Reading a nanobody interface, one change at a time

The target, a nucleotidyltransferase family protein from Desulfobacterales: MREKNLSLDEVLNVLKERKSIFEKKFGISAIGVFGSFANGKSGPGSDVDVVVKMVKPDLFYMVHIKEELENDYQTKVDIIHYRDKMNAFLKKRIDSEAVYV

The starting binder, a nanobody (VHH): QVQLVESGGGLVQAGGSLRLSCAASGLTLPFYDMGWFRQAPGKEREFVAAIYWDGSARYADSVKGRFTISRDNSKNTQYLQMNSLKPEDTAVYYCAAVRYNPDDGDRLKTYWGQGTQVTVSS

This is the structural model for those sequences.
Amino acid sequence: MREKNLSLDEVLNVLKERKSIFEKKFGISAIGVFGSFANGKSGPGSDVDVVVKMVKPDLFYMVHIKEELENDYQTKVDIIHYRDKMNAFLKKRIDSEAVYV
Amino acid sequence: QVQLVESGGGLVQAGGSLRLSCAASGLTLPFYDMGWFRQAPGKEREFVAAIYWDGSARYADSVKGRFTISRDNSKNTQYLQMNSLKPEDTAVYYCAAVRYNPDDGDRLKTYWGQGTQVTVSS
């Protein structure tokens, strides 16, 4: 079994490579990482917390992005649609931590 | 417990038709966006079609005009009518259901079926 040890730089590079296609196909306007990878607390097998801003919100677009990124990273991805009205603690965490590409 | 069960797959000649069904239990269809993905051998899983809680539908370009998604809320079942099938449509077809997780309102709750094989011979 191969150890999975993603770095923040590797996570960001995948997002950079995918960004233009995701904008065209899924209507995102921004994509970034937050959570354990963004705050330096990630370890082997950590979930990747991804935030997107969407021009045209669509849950199946979010599922598709999640599936593609899980394939790229070979670990679980949590995908969050950033909104004005969302959980206040999560919004504050994203506002302070997120690294957008 | 939530369960999605696909049926209706099989072997069909090119140009033929199949109707896939996805019966749901443990969830009530109008509260979810429902859809289909497919995966051919050696390829990534790809989006096929979705029917949203408001009844609107969306299709991948490769299936537009040939496939129709629908649902029957009284049977808690969604359907994918596949017409004018091509060998390129050969794949395992997966039913999916998604909504925002009611516990937090921000993360997704997604359910998948087991898949049903569709094989289109030339």

Every structure and every verdict here is computed, down to the interface predictions that decide whether a candidate binds better; nothing has been measured. Binder residues are numbered straight along the chain, not by an antibody scheme.

The site on the target centers on a helix with a greasy face: Leu59, Phe60, Met62 and Val63. Around it sit acidic residues (Asp49, Asp58, Asp78) and a basic, partly greasy edge (Arg83, Met86, Leu90). In the starting pose, several binder residues crowd target Phe60, among them Asp33, Phe37, Phe47, Ala50 and Val98. Binder Arg58 pairs with target Asp58, and the long CDR3 loop covers the rest. Each candidate below alters the working design, which is updated only when a candidate is predicted to be better.

Q: Binder Gly105 sits in CDR3, where its backbone hydrogen-bonds to target Arg83. Is p.Gly105Asp expected to increase the affinity of the binder for the target?

A: No; a decrease is expected, and the working design stays as it is. Asp105 finds no lasting contact, and the bond to Arg83 is gone. Probably a side chain where there was none disturbs the loop's backbone.

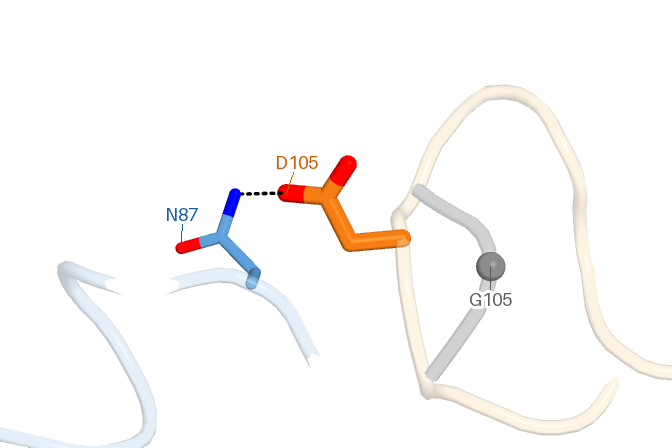
The change p.Gly105Asp, with the old residue in gray, the new side chain in orange and target Asn87 in blue. In every panel, a dashed line is a polar contact in that particular model; the discussion ignores those that don't recur across predictions.

Q: In CDR1, binder Gly35 only grazes target Phe60. In CDR2, binder Arg58 forms a salt bridge with target Asp58 and both hydrogen-bonds to and packs against target Tyr61. If we introduced p.Gly35Ser + p.Arg58Lys, should we expect the binder to improve?

A: No, expect a decline; neither change is kept. Ser35 rests more firmly on Phe60. Lys58 keeps the salt bridge but loses Tyr61 and comes near target Lys56, a like charge. Lysine probably cannot replace arginine's broader, flatter head group, though the two changes were not separated.

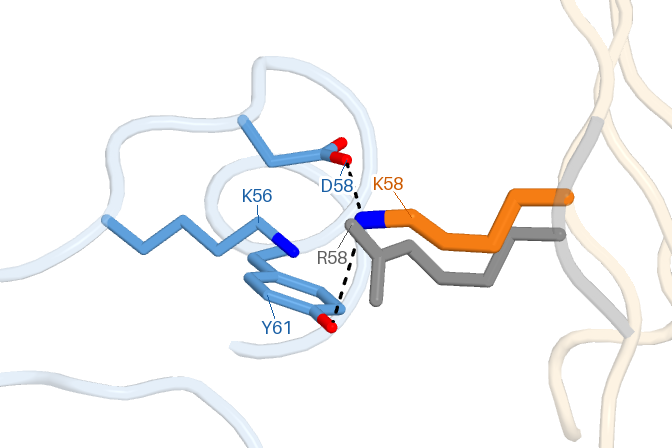
The p.Arg58Lys change beside target Lys56, Asp58 and Tyr61.

Q: Binder Val98, in CDR3, nestles against target Leu59, Phe60 and Val63. For binding to the target, is the p.Val98Gly variant an upgrade or a downgrade?

A: A downgrade, and a large one by prediction, so Val98 stays. The model no longer settles on a trustworthy placement for the binder. Glycine has no side chain to fill the greasy spot, which is the likely reason.

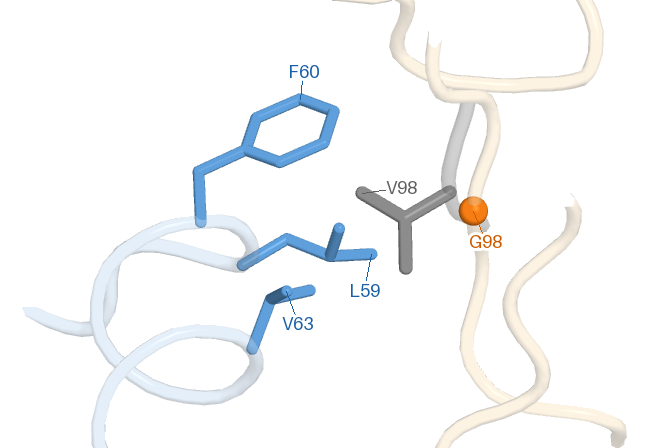
The p.Val98Gly change beside target Leu59, Phe60 and Val63.

Q: Two CDR3 neighbors carry charge. Binder Asp106 forms a salt bridge with target Arg83, hydrogen-bonds to the backbone of Asn87 and packs on Met86 and Leu90. Binder Arg107 pairs with target Asp49 and Asp78 and lies on Ile80, close to Arg93. Is p.Asp106Val + p.Arg107Lys expected to increase the affinity of the binder for the target?

A: No; a decrease is expected, and both residues stay. Val106 touches nothing consistently, and Lys107 keeps Asp78 but loses Asp49. The pair seems to give up charged contacts without enough in return, but the blame cannot be divided.

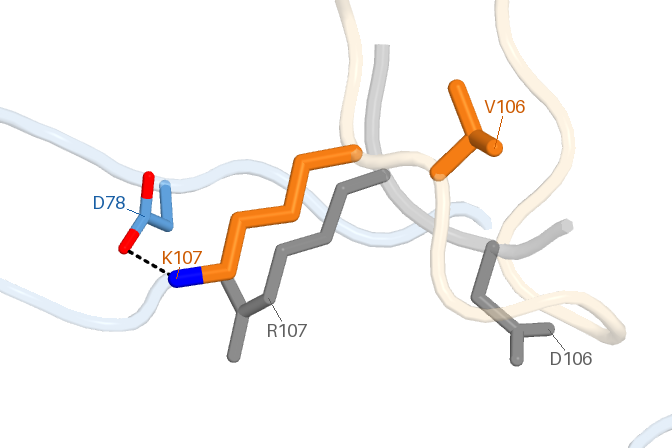
The changes p.Asp106Val and p.Arg107Lys near target Asp78, with the old binder laid onto the new pose.

Q: Binder Asp106 comes up again, with the same contacts to target Arg83, Met86, Asn87 and Leu90. If we introduced p.Asp106Gly alone, should we expect the binder to improve?

A: Yes, improvement is expected, and Gly106 joins the working design. The salt bridge disappears, but the backbone of Gly106 now bonds with that of target His81, and the backbone of binder Asp104 with that of Asn87. Binder Tyr100 also gains packing on His81 and Arg83. Perhaps the small glycine lets the loop settle closer.

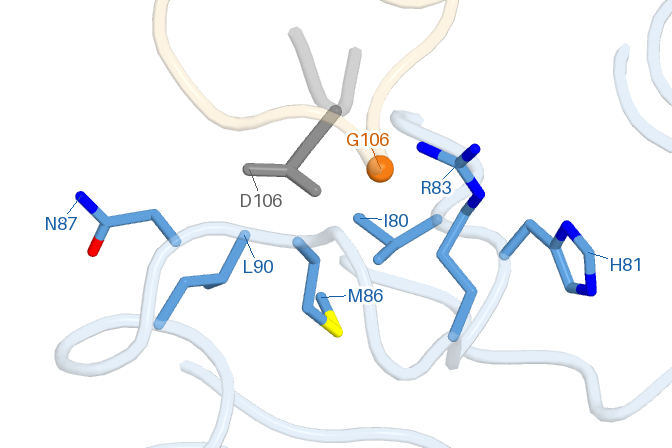
The p.Asp106Gly change beside target Ile80, His81, Arg83, Met86, Asn87 and Leu90.

Q: Binder Val98 still packs on target Leu59, Phe60 and Val63, while binder Tyr100 leans on Leu59, His81 and Arg83 and hydrogen-bonds to His81. For binding to the target, is the p.Val98Arg + p.Tyr100His variant an upgrade or a downgrade?

A: A large downgrade is predicted, and neither change is kept. No reliable pose remains. A charged arginine is a poor fit for the greasy surface that held Val98, though the histidine may share the blame.

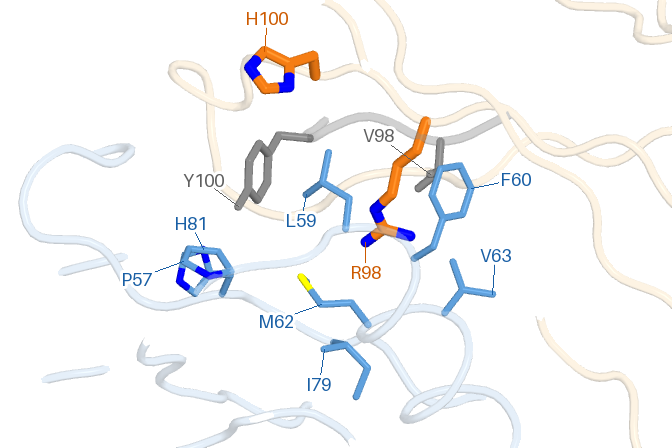
The changes p.Val98Arg and p.Tyr100His near target Pro57, Leu59, Phe60, Met62, Val63, Ile79 and His81.

Q: Binder Thr110, at the end of CDR3, makes only slight contact with target Val63. Is p.Thr110Pro expected to increase the affinity of the binder for the target?

A: No; a large decrease is expected, and threonine stays. The model loses its confident placement. So slight a contact does not explain the drop; proline's rigidity may strain the loop in this version of the design.

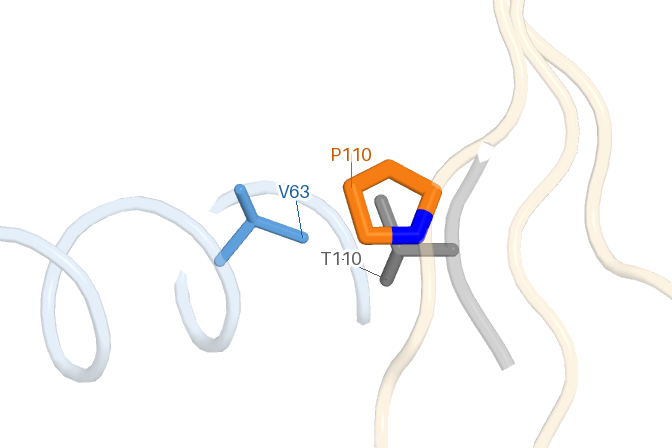
The p.Thr110Pro change beside target Val63.

Q: Three binder residues change here. Arg58 pairs with target Asp58 and packs on Tyr61; Tyr100 holds Leu59, His81 and Arg83; Asp104 bonds backbone to backbone with Asn87 and packs on Leu90. If we introduced p.Arg58Met + p.Tyr100Lys + p.Asp104Leu, should we expect the binder to improve?

A: No, expect a steep decline; all three are dropped. The predicted complex has no dependable pose. Methionine cannot form arginine's salt bridge, and lysine brings a positive charge near Arg83, but the three effects cannot be told apart.

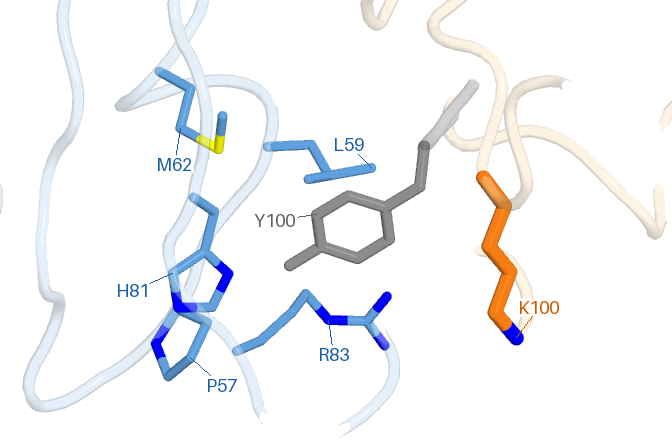
The p.Tyr100Lys change near target Pro57, Leu59, Met62, His81 and Arg83, with the variant laid onto the earlier design's pose.

Q: Binder Asp33 packs on target Phe60, Ala96 just reaches the same residue, and Gly106 holds the backbone of His81. For binding to the target, is the p.Asp33Phe + p.Ala96Met + p.Gly106Asn variant an upgrade or a downgrade?

A: A large downgrade is predicted, and the working design is unchanged. Phe33 adds Leu59 and Met96 reaches Val63, but Asn106 loses its backbone bond and only skims its neighbors. Binder Tyr52, Arg58 and Val98 each lose some packing too, perhaps because the larger side chains shift the fit.

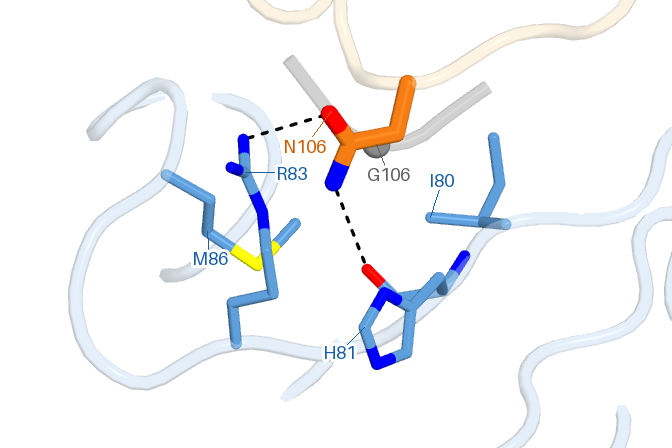
The p.Gly106Asn change beside target Ile80, His81, Arg83 and Met86.

Q: Binder Ala50, in CDR2, sits against target Phe60, and binder Asp104 bonds through its backbone to Asn87 while packing on Leu90. Is p.Ala50Trp + p.Asp104Met expected to increase the affinity of the binder for the target?

A: No; a large decrease is expected, and both changes are set aside. Trp50 covers Leu59 as well as Phe60, and Met104 adds a backbone bond to Arg83 but leaves Leu90. Val98 loses Phe60, possibly because the bulky tryptophan crowds that spot. Which change costs more is unclear.

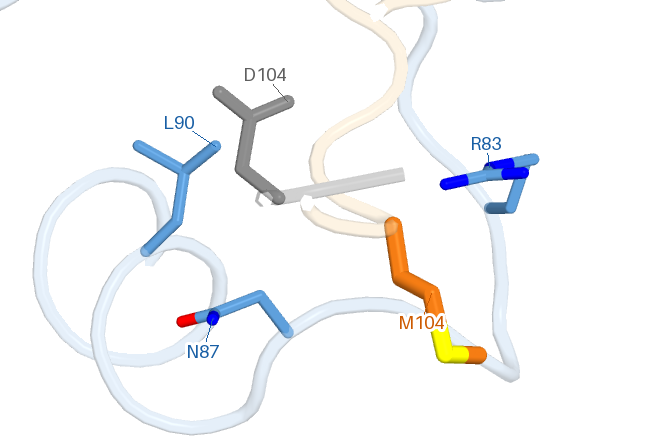
The p.Asp104Met change beside target Arg83, Asn87 and Leu90.

Q: Binder Leu29, in CDR1, has no steady contact with the target. Binder Leu108, in CDR3, packs on target Leu59, Met62, Val63 and Ile79. If we introduced p.Leu29Ile + p.Leu108Ile, should we expect the binder to improve?

A: Yes, improvement is expected, and both isoleucines enter the working design. Ile108 keeps Met62, Val63 and Ile79 but lets go of Leu59; Ile29 still touches nothing. The contacts do not really explain the gain. At least the greasy character of position 108 is preserved.

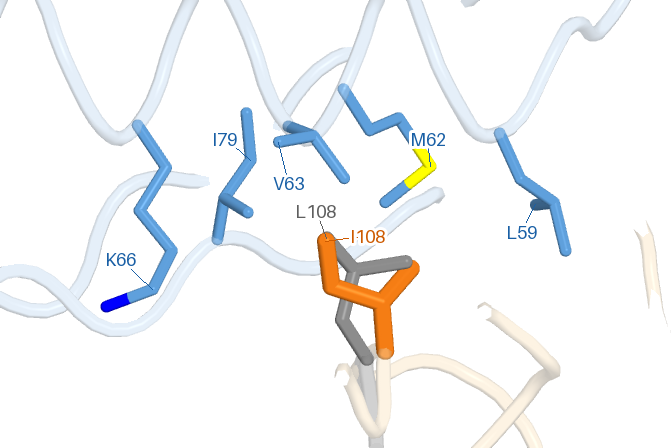
The p.Leu108Ile change beside target Leu59, Met62, Val63, Lys66 and Ile79.

Q: Binder Thr110 still only brushes target Val63, now in a loop that carries Gly106 and Ile108. For binding to the target, is the p.Thr110Pro variant an upgrade or a downgrade?

A: Neither; a sideways move is predicted, so threonine stays for now. Pro110 packs on Val63 and Lys66, but binder Glu44 loses its contacts with Asn71, and Phe37 loses Val63. These gains and losses may roughly cancel.

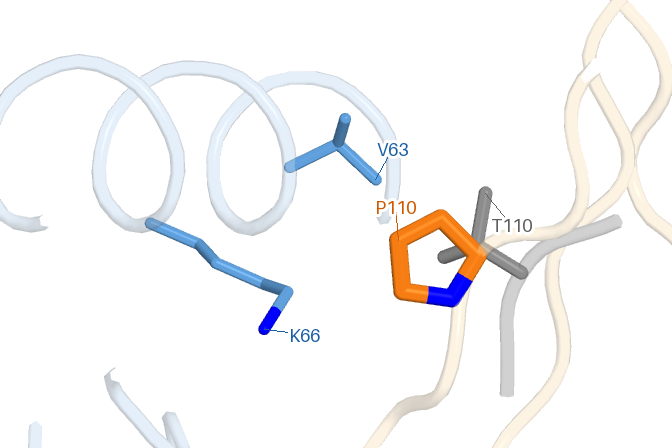
The p.Thr110Pro change beside target Val63 and Lys66.

Q: Binder Pro30 (CDR1) and Trp53 (CDR2) make no steady contact with the target, and Thr110 barely meets Val63. Is p.Pro30Ser + p.Trp53Ala + p.Thr110Pro expected to increase the affinity of the binder for the target?

A: Yes, an increase is expected, and all three changes are carried forward. Pro110 again packs on Val63 and Lys66, while Ser30 and Ala53 still touch nothing. Since proline alone made no real difference on this same background, the gain seems to need one or both of the others, for reasons the contacts do not show.

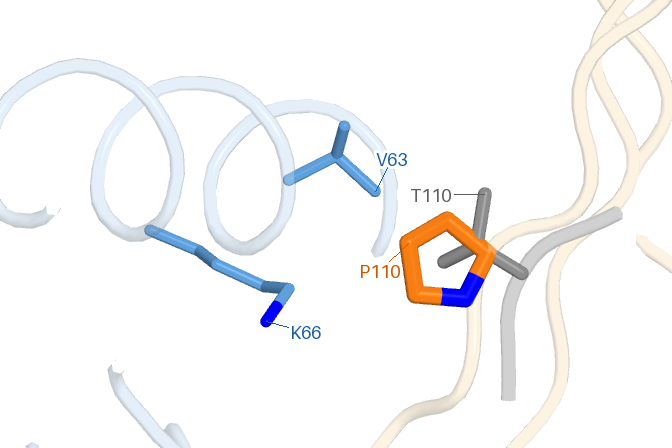
The p.Thr110Pro change, made here with two others, beside target Val63 and Lys66.

Q: Binder Tyr100 holds target Leu59, His81 and Arg83; Arg107 pairs with Asp49 and packs on Ile80; Ile108 fills a gap between Met62, Val63 and Ile79 and bonds to the backbone of Ile79. If we introduced p.Tyr100Leu + p.Arg107Lys + p.Ile108Thr, should we expect the binder to improve?

A: No, expect a steep decline; none is kept. The pose is no longer reliable. Leucine cannot make tyrosine's hydrogen bond, and threonine is less greasy than isoleucine, so several losses may add up.

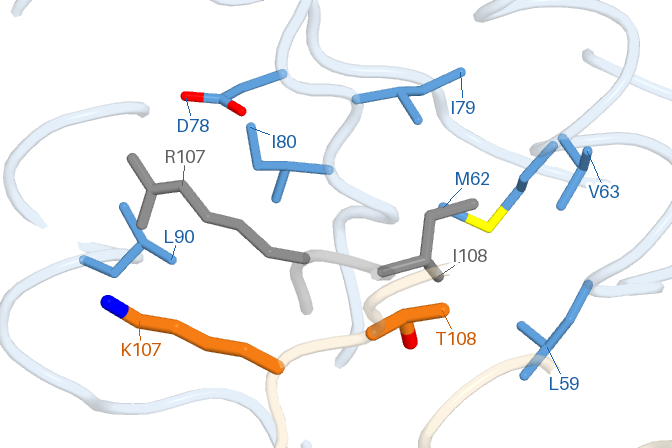
The changes p.Arg107Lys and p.Ile108Thr near target Leu59, Met62, Val63, Asp78, Ile79, Ile80 and Leu90, with the variant laid onto the earlier design's pose.

Q: Binder Gly105 still bonds through its backbone to target Arg83. For binding to the target, is the p.Gly105Asp variant, now on the updated working design, an upgrade or a downgrade?

A: A large downgrade is predicted, so glycine stays. Asp105 skims Arg83, Met86, Asn87 and Leu90 without settling, the backbone bond is lost, and Asp104 leaves Leu90. As before, the added side chain probably disturbs a tight stretch of loop.

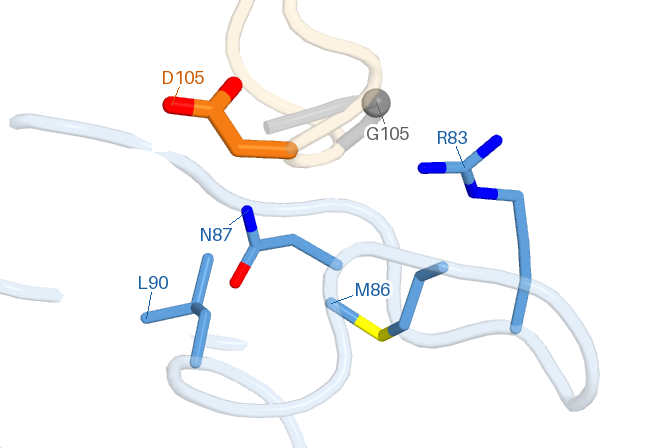
The p.Gly105Asp change beside target Arg83, Met86, Asn87 and Leu90.

Q: Binder Asp33 packs on target Phe60, Gly106 bonds to the backbone of His81, and Ile108 sits among Met62, Val63 and Ile79. Is p.Asp33Glu + p.Gly106Asp + p.Ile108Leu expected to increase the affinity of the binder for the target?

A: No; a large decrease is expected, and the working design stands. Asp106 regains its salt bridge with Arg83, and Leu108 keeps its greasy neighbors. But the backbone bonds to His81 and Asn87 vanish, which may outweigh the regained charge pair. The three changes remain entangled.

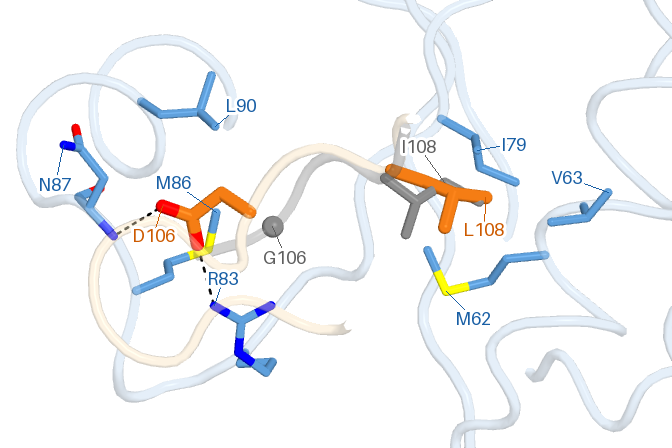
The changes p.Ile108Leu and p.Gly106Asp beside target Met62, Val63, Ile79, Arg83, Met86, Asn87 and Leu90.

Q: Binder Asp104 bonds backbone to backbone with target Asn87 and packs on Leu90. If we introduced p.Asp104Ser, should we expect the binder to improve?

A: No, expect a steep decline; aspartate stays. Ser104 loses the bond to Asn87 and hardly reaches Leu90, and Gly106 loses His81. The smaller serine probably holds this end of the loop less well.

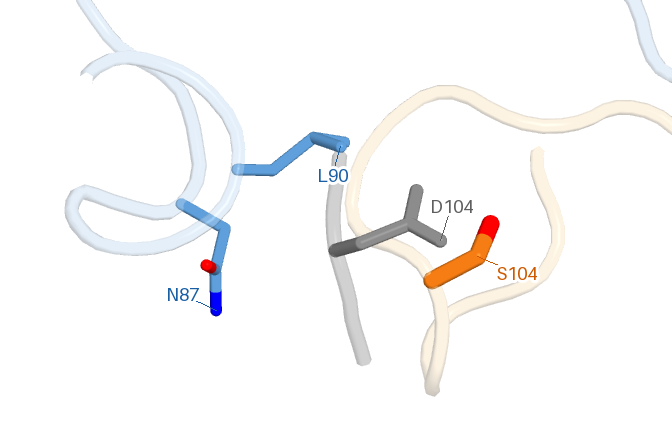
The p.Asp104Ser change beside target Asn87 and Leu90.

Q: Binder Ala50 packs on target Phe60, Arg58 pairs with Asp58 and packs on Tyr61, and Arg107 pairs with Asp49 and packs on Ile80. For binding to the target, is the p.Ala50Tyr + p.Arg58Glu + p.Arg107Tyr variant an upgrade or a downgrade?

A: A large downgrade is predicted, and all three are rejected. Tyr50 gains His64, and Tyr107 spreads over Phe34, Asp78, Ile80 and Leu90. Yet both salt bridges are gone, and Glu58 now faces Asp58, negative against negative, a likely part of the cost.

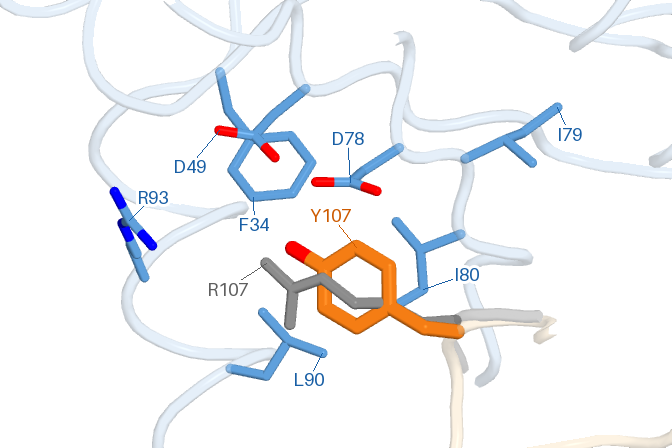
The p.Arg107Tyr change beside target Phe34, Asp49, Asp78, Ile79, Ile80, Leu90 and Arg93.

Q: Binder Arg58 still pairs with target Asp58, and Tyr100 still packs on Leu59, His81 and Arg83 and hydrogen-bonds to His81. Is p.Arg58Ile + p.Tyr100Arg expected to increase the affinity of the binder for the target?

A: No; a large decrease is expected, and neither is kept. The binder has no confident placement. Isoleucine cannot pair with Asp58, and Arg100 would bring its charge near Arg83, though the two effects are not separated.

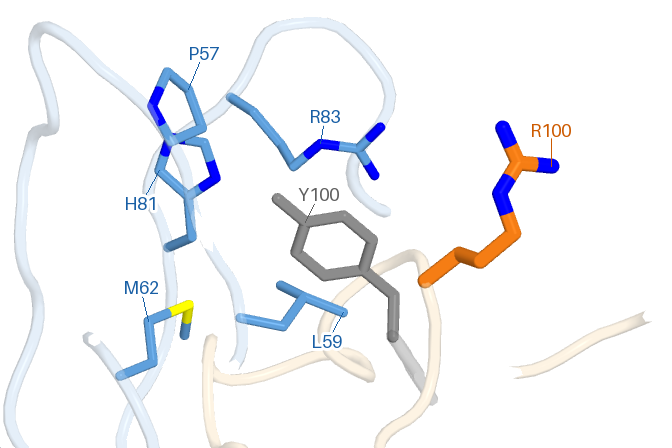
The p.Tyr100Arg change near target Pro57, Leu59, Met62, His81 and Arg83, with the variant laid onto the earlier design's pose.

The best design overall is therefore the working design set by p.Pro30Ser + p.Trp53Ala + p.Thr110Pro, which also carries p.Asp106Gly, p.Leu29Ile and p.Leu108Ile. It is predicted to be far better than the start, with a confident modelled interface: QVQLVESGGGLVQAGGSLRLSCAASGLTISFYDMGWFRQAPGKEREFVAAIYADGSARYADSVKGRFTISRDNSKNTQYLQMNSLKPEDTAVYYCAAVRYNPDDGGRIKPYWGQGTQVTVSS

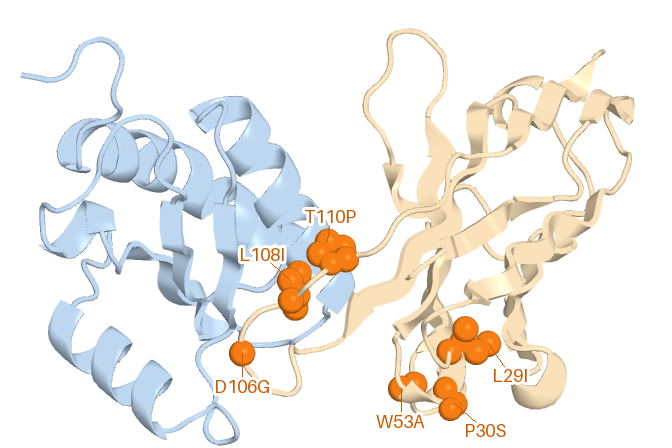
The whole final complex, with the target in pale blue, the binder in pale orange and the side chains that differ from the start as orange spheres.

What does this target want from a binder? Against the greasy helix, the predictions favor a compact, greasy side chain at position 98, where glycine alone is very costly and arginine fails in company. Position 108 also appears to want a greasy residue, with isoleucine in the best design. At position 50, small alanine survives, while tryptophan and tyrosine appear only in losing combinations.

Opposite the target's acidic residues, the predictions favor arginine at 58, facing Asp58, and at 107, facing Asp49. Every replacement tried there sits in a losing candidate, though always alongside other changes. Tyrosine at 100, which both packs and hydrogen-bonds, has the same kind of support.

Near target Arg83, the loop's backbone seems to matter more than extra charge. Glycine is favored at 105, where aspartate loses both times by itself, and at 106, where glycine alone beats aspartate. Aspartate is favored at 104, since serine alone is a large setback.

Proline at 110 depends on its surroundings: harmful early, neutral later, and part of the best design. The changes at 29, 30 and 53 accompany gains without touching the target, so they are weaker lessons. Above all, the predictions advise against putting charge on the greasy helix, negative charge beside Asp58, or side chains on the loop's glycines.